# Minibinder edits against an RNA polymerase sigma-70 region 2 domain-containing protein

The target was an RNA polymerase sigma-70 region 2 domain-containing protein from Terriglobia, possibly a single domain of it.

Target sequence: MNRFQNIDWTRLYKVLLVQATGILRRYRGPDTFDGGQDCEDVVAEVLKDFYRSPNGLGWKESKGKLETYLGTVVHNKLVDRLRRQQHVGGSVDDPDFSSPERKGAGTTAPERAKLSIKDALYSLVKGDSELQDLITAAELVEGGPNVNQELGQILDKTPRQVSKMKERLLAIDGVKELYAARQAAKSTKPRA

Starting minibinder: NEEDEEYIALQILINILRLKRRFKDKELYKKAAKEFRRMVIDTGEPPEEAYKRLKDYADELRKR

Predicted starting complex, target first:
Amino acid sequence: MNRFQNIDWTRLYKVLLVQATGILRRYRGPDTFDGGQDCEDVVAEVLKDFYRSPNGLGWKESKGKLETYLGTVVHNKLVDRLRRQQHVGGSVDDPDFSSPERKGAGTTAPERAKLSIKDALYSLVKGDSELQDLITAAELVEGGPNVNQELGQILDKTPRQVSKMKERLLAIDGVKELYAARQAAKSTKPRA
Amino acid sequence: NEEDEEYIALQILINILRLKRRFKDKELYKKAAKEFRRMVIDTGEPPEEAYKRLKDYADELRKR
């Protein structure tokens, strides 16, 4: 039963978290499920279940990469939770409650002001799931001289492929401005 | 036994990664990670309960 000795759990967690985040974006899921759980909780649960399963949830190396297999497990758990919220949320008596467009004006005035730089980046790359995954993975790495290799390990890309993805991201109108705004905000902080 | 120790070590690793994302302040993260290890290793608190308390603390700090 001790066949997990060569697993890089930190990388696996990050891989699965990028996938889980992408799944929620695709299904327009909430950041937090009922009970306060989020996709990190689902990923942690899957890793716990995998470790404790006598047969590794049925995974064998002959079935392919572990992260691909566990990504399917994460996917199924997230979809099940999204479906339960839609069904258990019941009939919403307001006919317009399920409006497909987000209420862009917001329901309150404070909502209008505070798109994070990350949220703005996701908006600019809407429709490009590879760049969305890059933005997510960038939050999970330490940075430094090997950052493209770290990103590649999470995204299953070579460092050269990651570099080309970054070029593609920077070529999108608005992205350089967000980056400059972030750098300007960073440089006004304490120098001591 | 060894399997229980390995499982606890894995839970510690995973929950430290989760805590790292919950605390924006690096010094608060370091203190939380140290406290998490003490709660699990020294006092035997179940890892999920220890994580939940520290997560709730981090979430309260964001509201302020």

None of these binders was made or assayed, so every structure and binding effect below is a computed prediction.

## 1. E6D

In the starting design, which served as the first baseline, binder E6 sat in helix 1 and hydrogen-bonded to target Y51. With E6D in place, the variant was predicted to outperform the baseline as a binder. The shorter aspartate kept the negative charge but only grazed target N2 and Y51. The contacts did not explain the gain, though they suggested that this hydrogen bond was dispensable. E6D was carried forward.

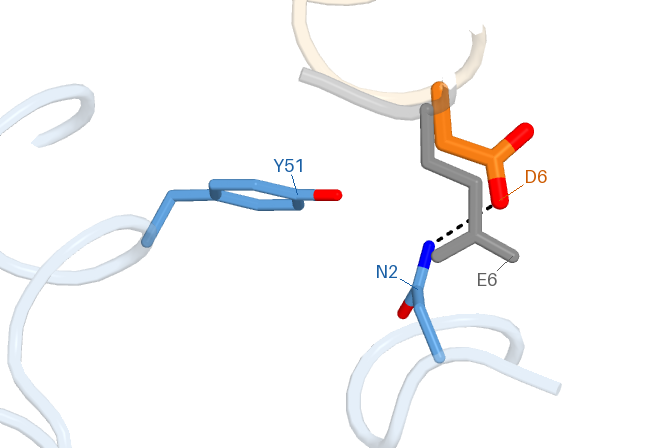
E6D beside target N2 and Y51, with the old side chain in gray, the new one in orange and target residues in blue. Throughout, dashed lines are the polar contacts of just the one model drawn; only those that persist from model to model count as bonds in the text.

## 2. R21E+E48L

Binder R21, in helix 1, packed against target L17, E40 and L140 and formed salt bridges with E40 and E139, although it lay near the positive target K118. Binder E48, in helix 3, paired with target K48. The predicted verdict on R21E+E48L was greatly reduced binding.

The variant could not be placed reliably on the target and was dropped. Glutamate at 21 would face acidic residues, and leucine at 48 cannot pair with a lysine, so either edit could have been responsible.

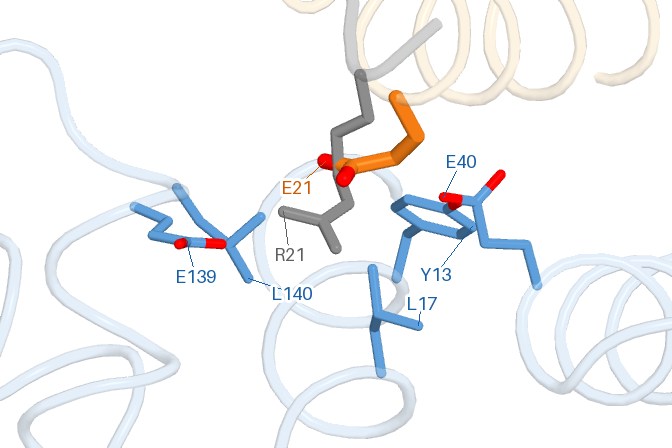
R21E with target Y13, L17, E40, E139 and L140.

## 3. Y7F+N15L

Both edits fell in helix 1, where binder Y7 lay against target K48, Y51 and R52, and binder N15 had no consistent partner. The computed effect of Y7F+N15L on binding was negative. No dependable binding arrangement emerged, and the baseline stayed. Both edits removed polar groups, and the tyrosine hydroxyl may have suited its charged surroundings, but their effects could not be separated.

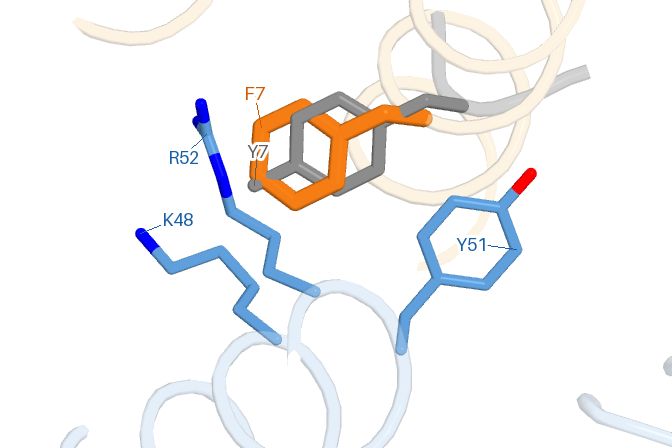
Y7F with target K48, Y51 and R52.

## 4. L13V+K55M

Binder L13, in helix 1, rested on target W9, while binder K55, in helix 3, only brushed target G36. In the models, L13V+K55M appeared highly unfavorable to binding. The variant's position on the target was uncertain, and it was discarded. Valine is shorter than leucine and less suited to a helix, which may have unsettled the binding face. The lost lysine charge could also have contributed.

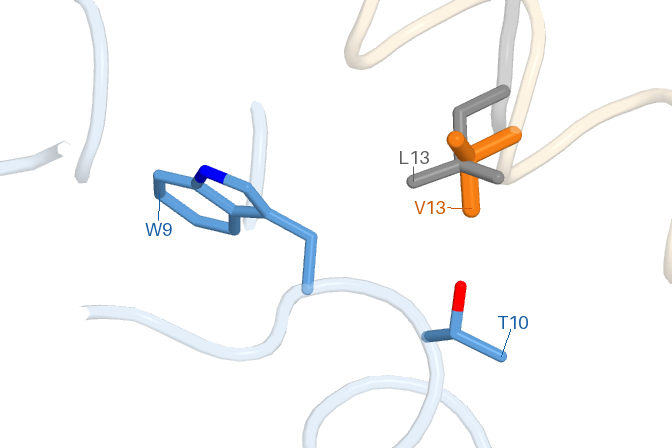
L13V with target W9 and T10.

## 5. D6Y+L13Y

This variant put tyrosines at binder D6, which grazed target N2 and Y51, and at binder L13, which lay on target W9. With D6Y+L13Y, the baseline was predicted to remain much the better binder. The modelling did not settle on a convincing complex. Bulky rings on the same side of helix 1 may have crowded the region around target W9, though neither edit was tried alone.

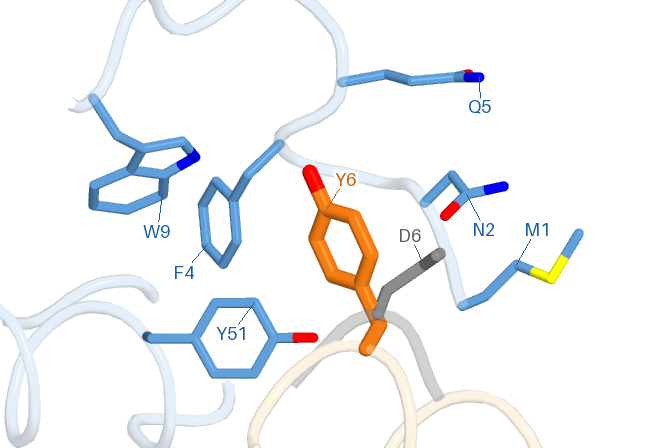
D6Y with target M1, N2, F4, Q5, W9 and Y51.

## 6. D6E+E48G

These edits restored the original glutamate at binder position 6, near target N2 and Y51, and removed the side chain of binder E48, the salt-bridge partner of target K48. The modelled verdict on D6E+E48G was reduced binding.

No reliable complex was obtained, and neither edit was kept. The reversal undid an earlier predicted gain, while glycine gave up a charge pair and could have loosened helix 3. Both may have played a part.

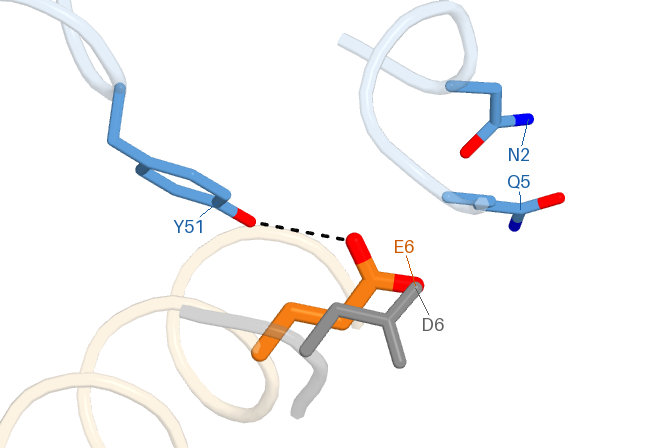
D6E with target N2, Q5 and Y51.

## 7. D56A+R64Q

Binder D56 in helix 3 and R64 in the terminal loop both lacked a lasting contact with the target. The predicted effect of D56A+R64Q on binding was positive, and the variant became the baseline.

Binder A56 stayed clear of the target, and Q64 just reached target P110, which hardly accounted for the gain. Alanine favors helices more than aspartate does, so a steadier helix 3 was one possible explanation.

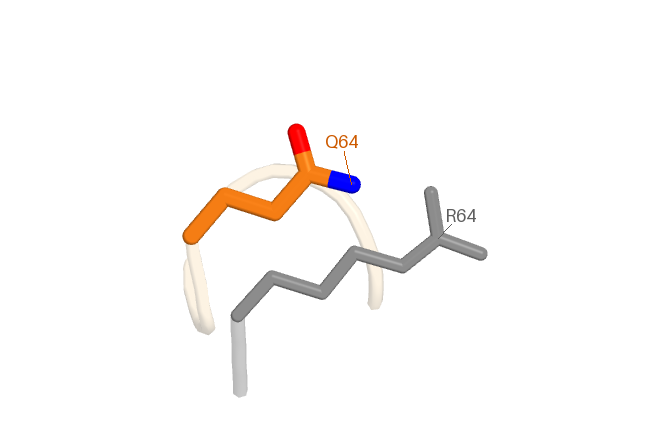
R64Q, with no target residue close enough to be drawn.

## 8. L10S+R18L

In helix 1, binder L10 packed against target W9 and Y51. Binder R18 lay along target Y13 and A44 and formed a salt bridge with D41. Placed in the baseline, L10S+R18L seemed very unfavorable to predicted binding.

The variant had no well-defined placement and was set aside. A small, polar serine would cover the aromatic rings poorly, and leucine could not answer the charge of target D41. Either loss might have been enough.

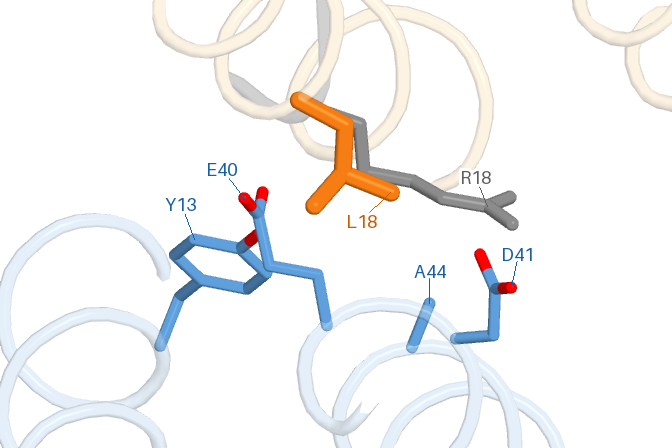
R18L with target Y13, E40, D41 and A44, with the variant superimposed on the baseline's pose.

## 9. I14V+L17Y

These edits changed the hydrophobic middle of helix 1, where binder I14 met target A44 and L47, and binder L17 met target T10 and Y13. Against I14V+L17Y, the baseline was expected to be the stronger binder by a wide margin, and it was retained. How the variant would sit on the target was unresolved. Shrinking one side chain while enlarging its neighbor may have spoiled a close fit.

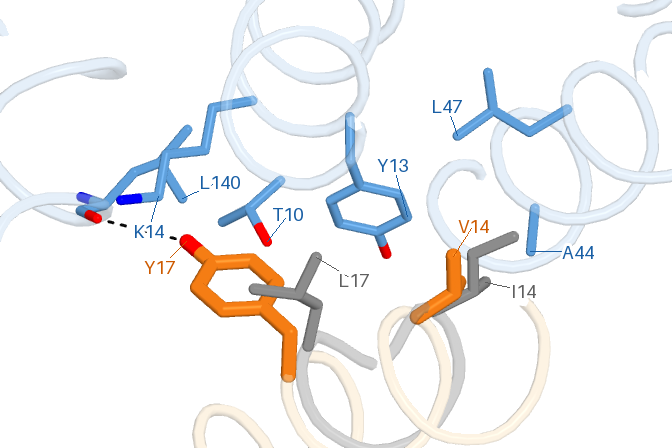
I14V+L17Y with target T10, Y13, K14, A44, L47 and L140.

## 10. Y51F+R62Q

In helix 3, binder Y51 made marginal contact with target D41, and binder R62 formed a salt bridge with target E111. The computed verdict on Y51F+R62Q was sharply reduced binding. No trustworthy complex was found, and the edits were dropped. Each removed a group able to interact with an acidic side chain, a hydroxyl at 51 and a positive charge at 62, which may explain the decline.

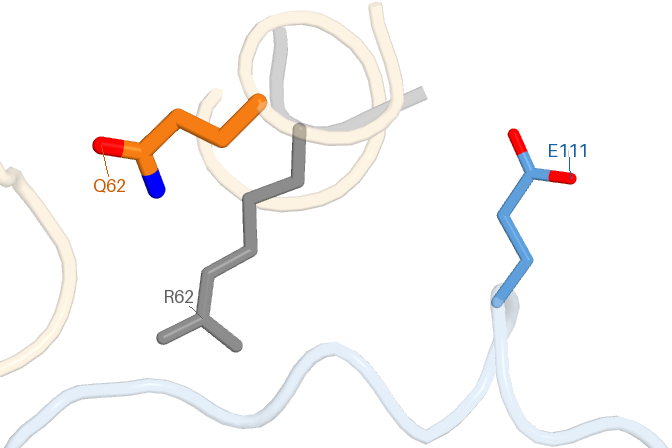
R62Q with target E111.

## 11. D6R+F36L

Binder D6 by now only skimmed target Y51, and binder F36, in helix 2, had no regular contact with the target. The modelled effect of D6R+F36L on binding was strongly positive, and both edits entered the baseline.

Binder R6 still only skimmed target Y51, and L36 remained off the interface, but contacts shifted elsewhere. Binder R18 gained packing against target E40, binder K20 settled against target L140, and binder R21 formed a hydrogen bond to target T21. Meanwhile, binder L13 left target W9, and binder R21 stopped packing against target E40 while keeping that salt bridge. The charge reversal or a repacked binder core may have reseated helix 1, but neither edit could be credited alone.

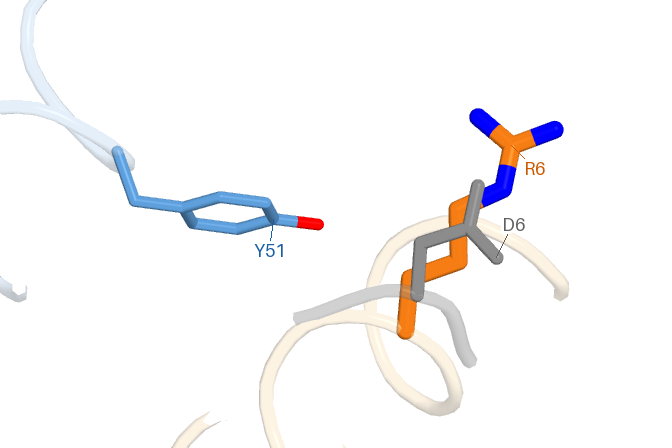
D6R with target Y51.

## 12. Y7W+L17I

Binder Y7 packed against target K48, Y51 and R52, and binder L17 against target T10 and Y13. Y7W+L17I appeared strongly unfavorable to binding in the predictions and was not kept.

Both new residues retained those partners, and binder I14 gained contact with target Y13. However, binder R18 lost its packing against target E40, and binder R21 lost its hydrogen bond to target T21. The larger ring or the differently branched isoleucine may have nudged the helix enough to disturb the arginines.

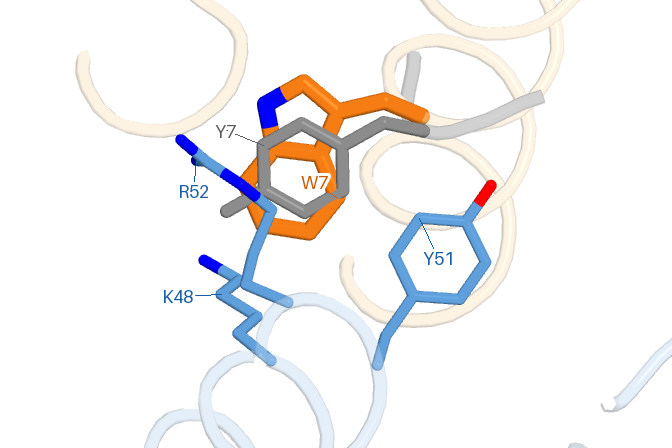
Y7W with target K48, Y51 and R52.

## 13. E48Q

This edit removed the charge from binder E48, the helix 3 partner of target K48, while keeping nearly the same shape. With E48Q, the variant was predicted to bind far less well than the baseline, which stayed in place.

The salt bridge disappeared, and binder Q48 only grazed target D41. Binder R21 also came away from target L17. New contacts from binder I14 to target Y13 and from binder R22 to target E40 did not compensate, nor did the separation of binder R18 from the like-charged target K48. This single edit suggested that the negative charge mattered, consistent with the paired variants containing E48L and E48G.

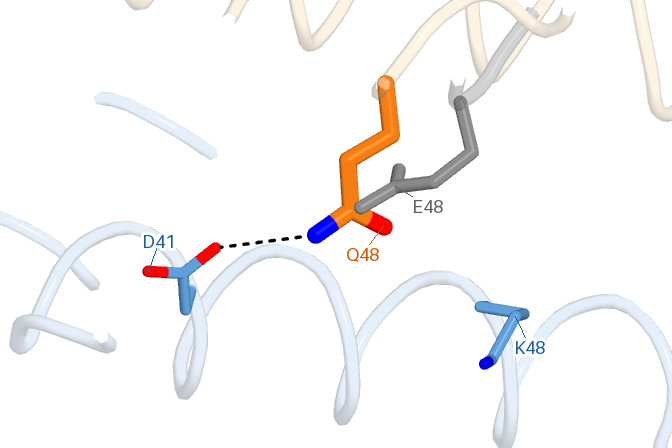
E48Q with target D41 and K48.

## 14. N15G

Binder N15 sat in helix 1 between the interface residues I14 and R18, without a steady target partner of its own. The predicted verdict on N15G was reduced binding, so asparagine was retained. Glycine made no lasting contact either, and binder R18 lost its packing against target E40. Added flexibility may have contributed, although that would not explain the earlier result with Y7F+N15L.

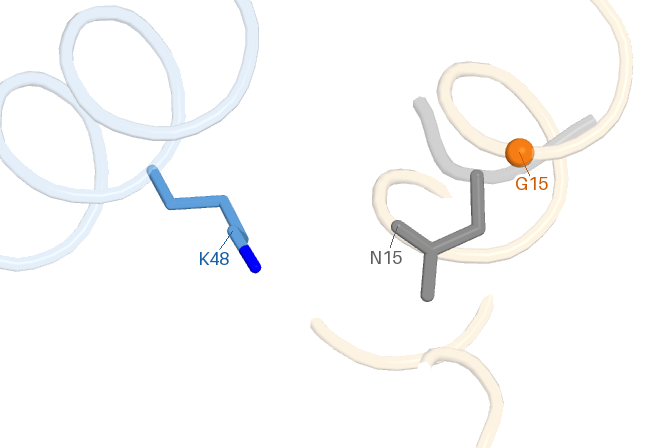
N15G with target K48.

## 15. N15R

This variant replaced the same unpartnered binder N15 with a long, positively charged side chain. The computed effect of N15R on binding was strongly negative. The variant could not be positioned with confidence and was discarded.

Repulsion from nearby target K48 was possible, but the uncharged replacements had also come with lower predicted binding. The position may simply have suited a compact polar side chain, a preference that the contacts did not explain.

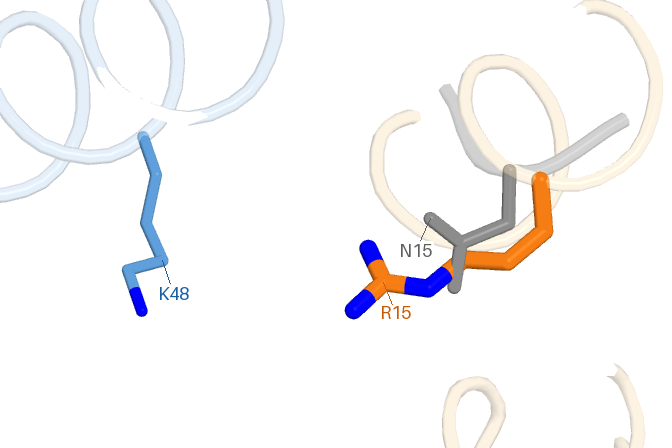
N15R with target K48.

## Resulting design

The best design was variant 11, which carried E6R+F36L+D56A+R64Q relative to the start. It had a confidently modelled interface and was predicted to bind far better than the starting design.

Final sequence: NEEDERYIALQILINILRLKRRFKDKELYKKAAKELRRMVIDTGEPPEEAYKRLKAYADELRKQ

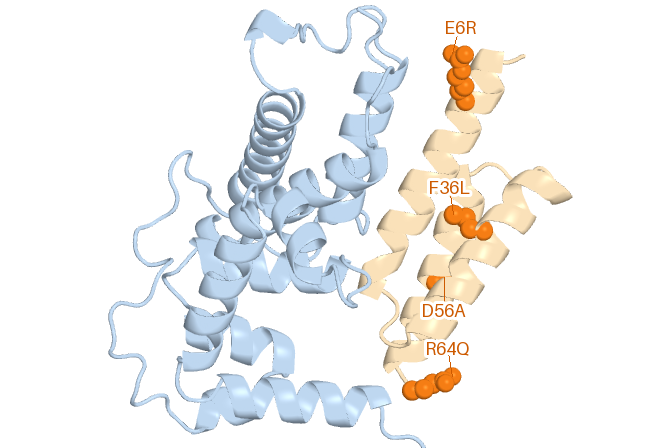
The final complex, with the target in pale blue, the binder in pale orange and side chains that differ from the start as orange spheres.

## What the predictions favored

The predictions favored a helix 1 with an aromatic and aliphatic face. Binder Y7 lay against target K48, Y51 and R52, binder L10 against target W9 and Y51, binder I14 against target A44 and L47, and binder L17 against target T10 and Y13. Even conservative changes here accompanied weaker predicted binding, although all were made in pairs.

The target's acidic residues were matched by positive side chains: binder R18 with target D41, binder R21 with target E40 and E139, binder R22 with target D38, and binder K26 with target E142. Binder K20 and R21 also covered target L140, and binder E3 hydrogen-bonded to target Y51. The clearest single preference was for a negative charge at binder position 48, opposite target K48.

The models argued against removing these charge pairs, reshaping the hydrophobic face, or replacing binder N15 with glycine or arginine. The predicted gains came from positions at the edge of the interface or away from it, with the main contact residues left intact.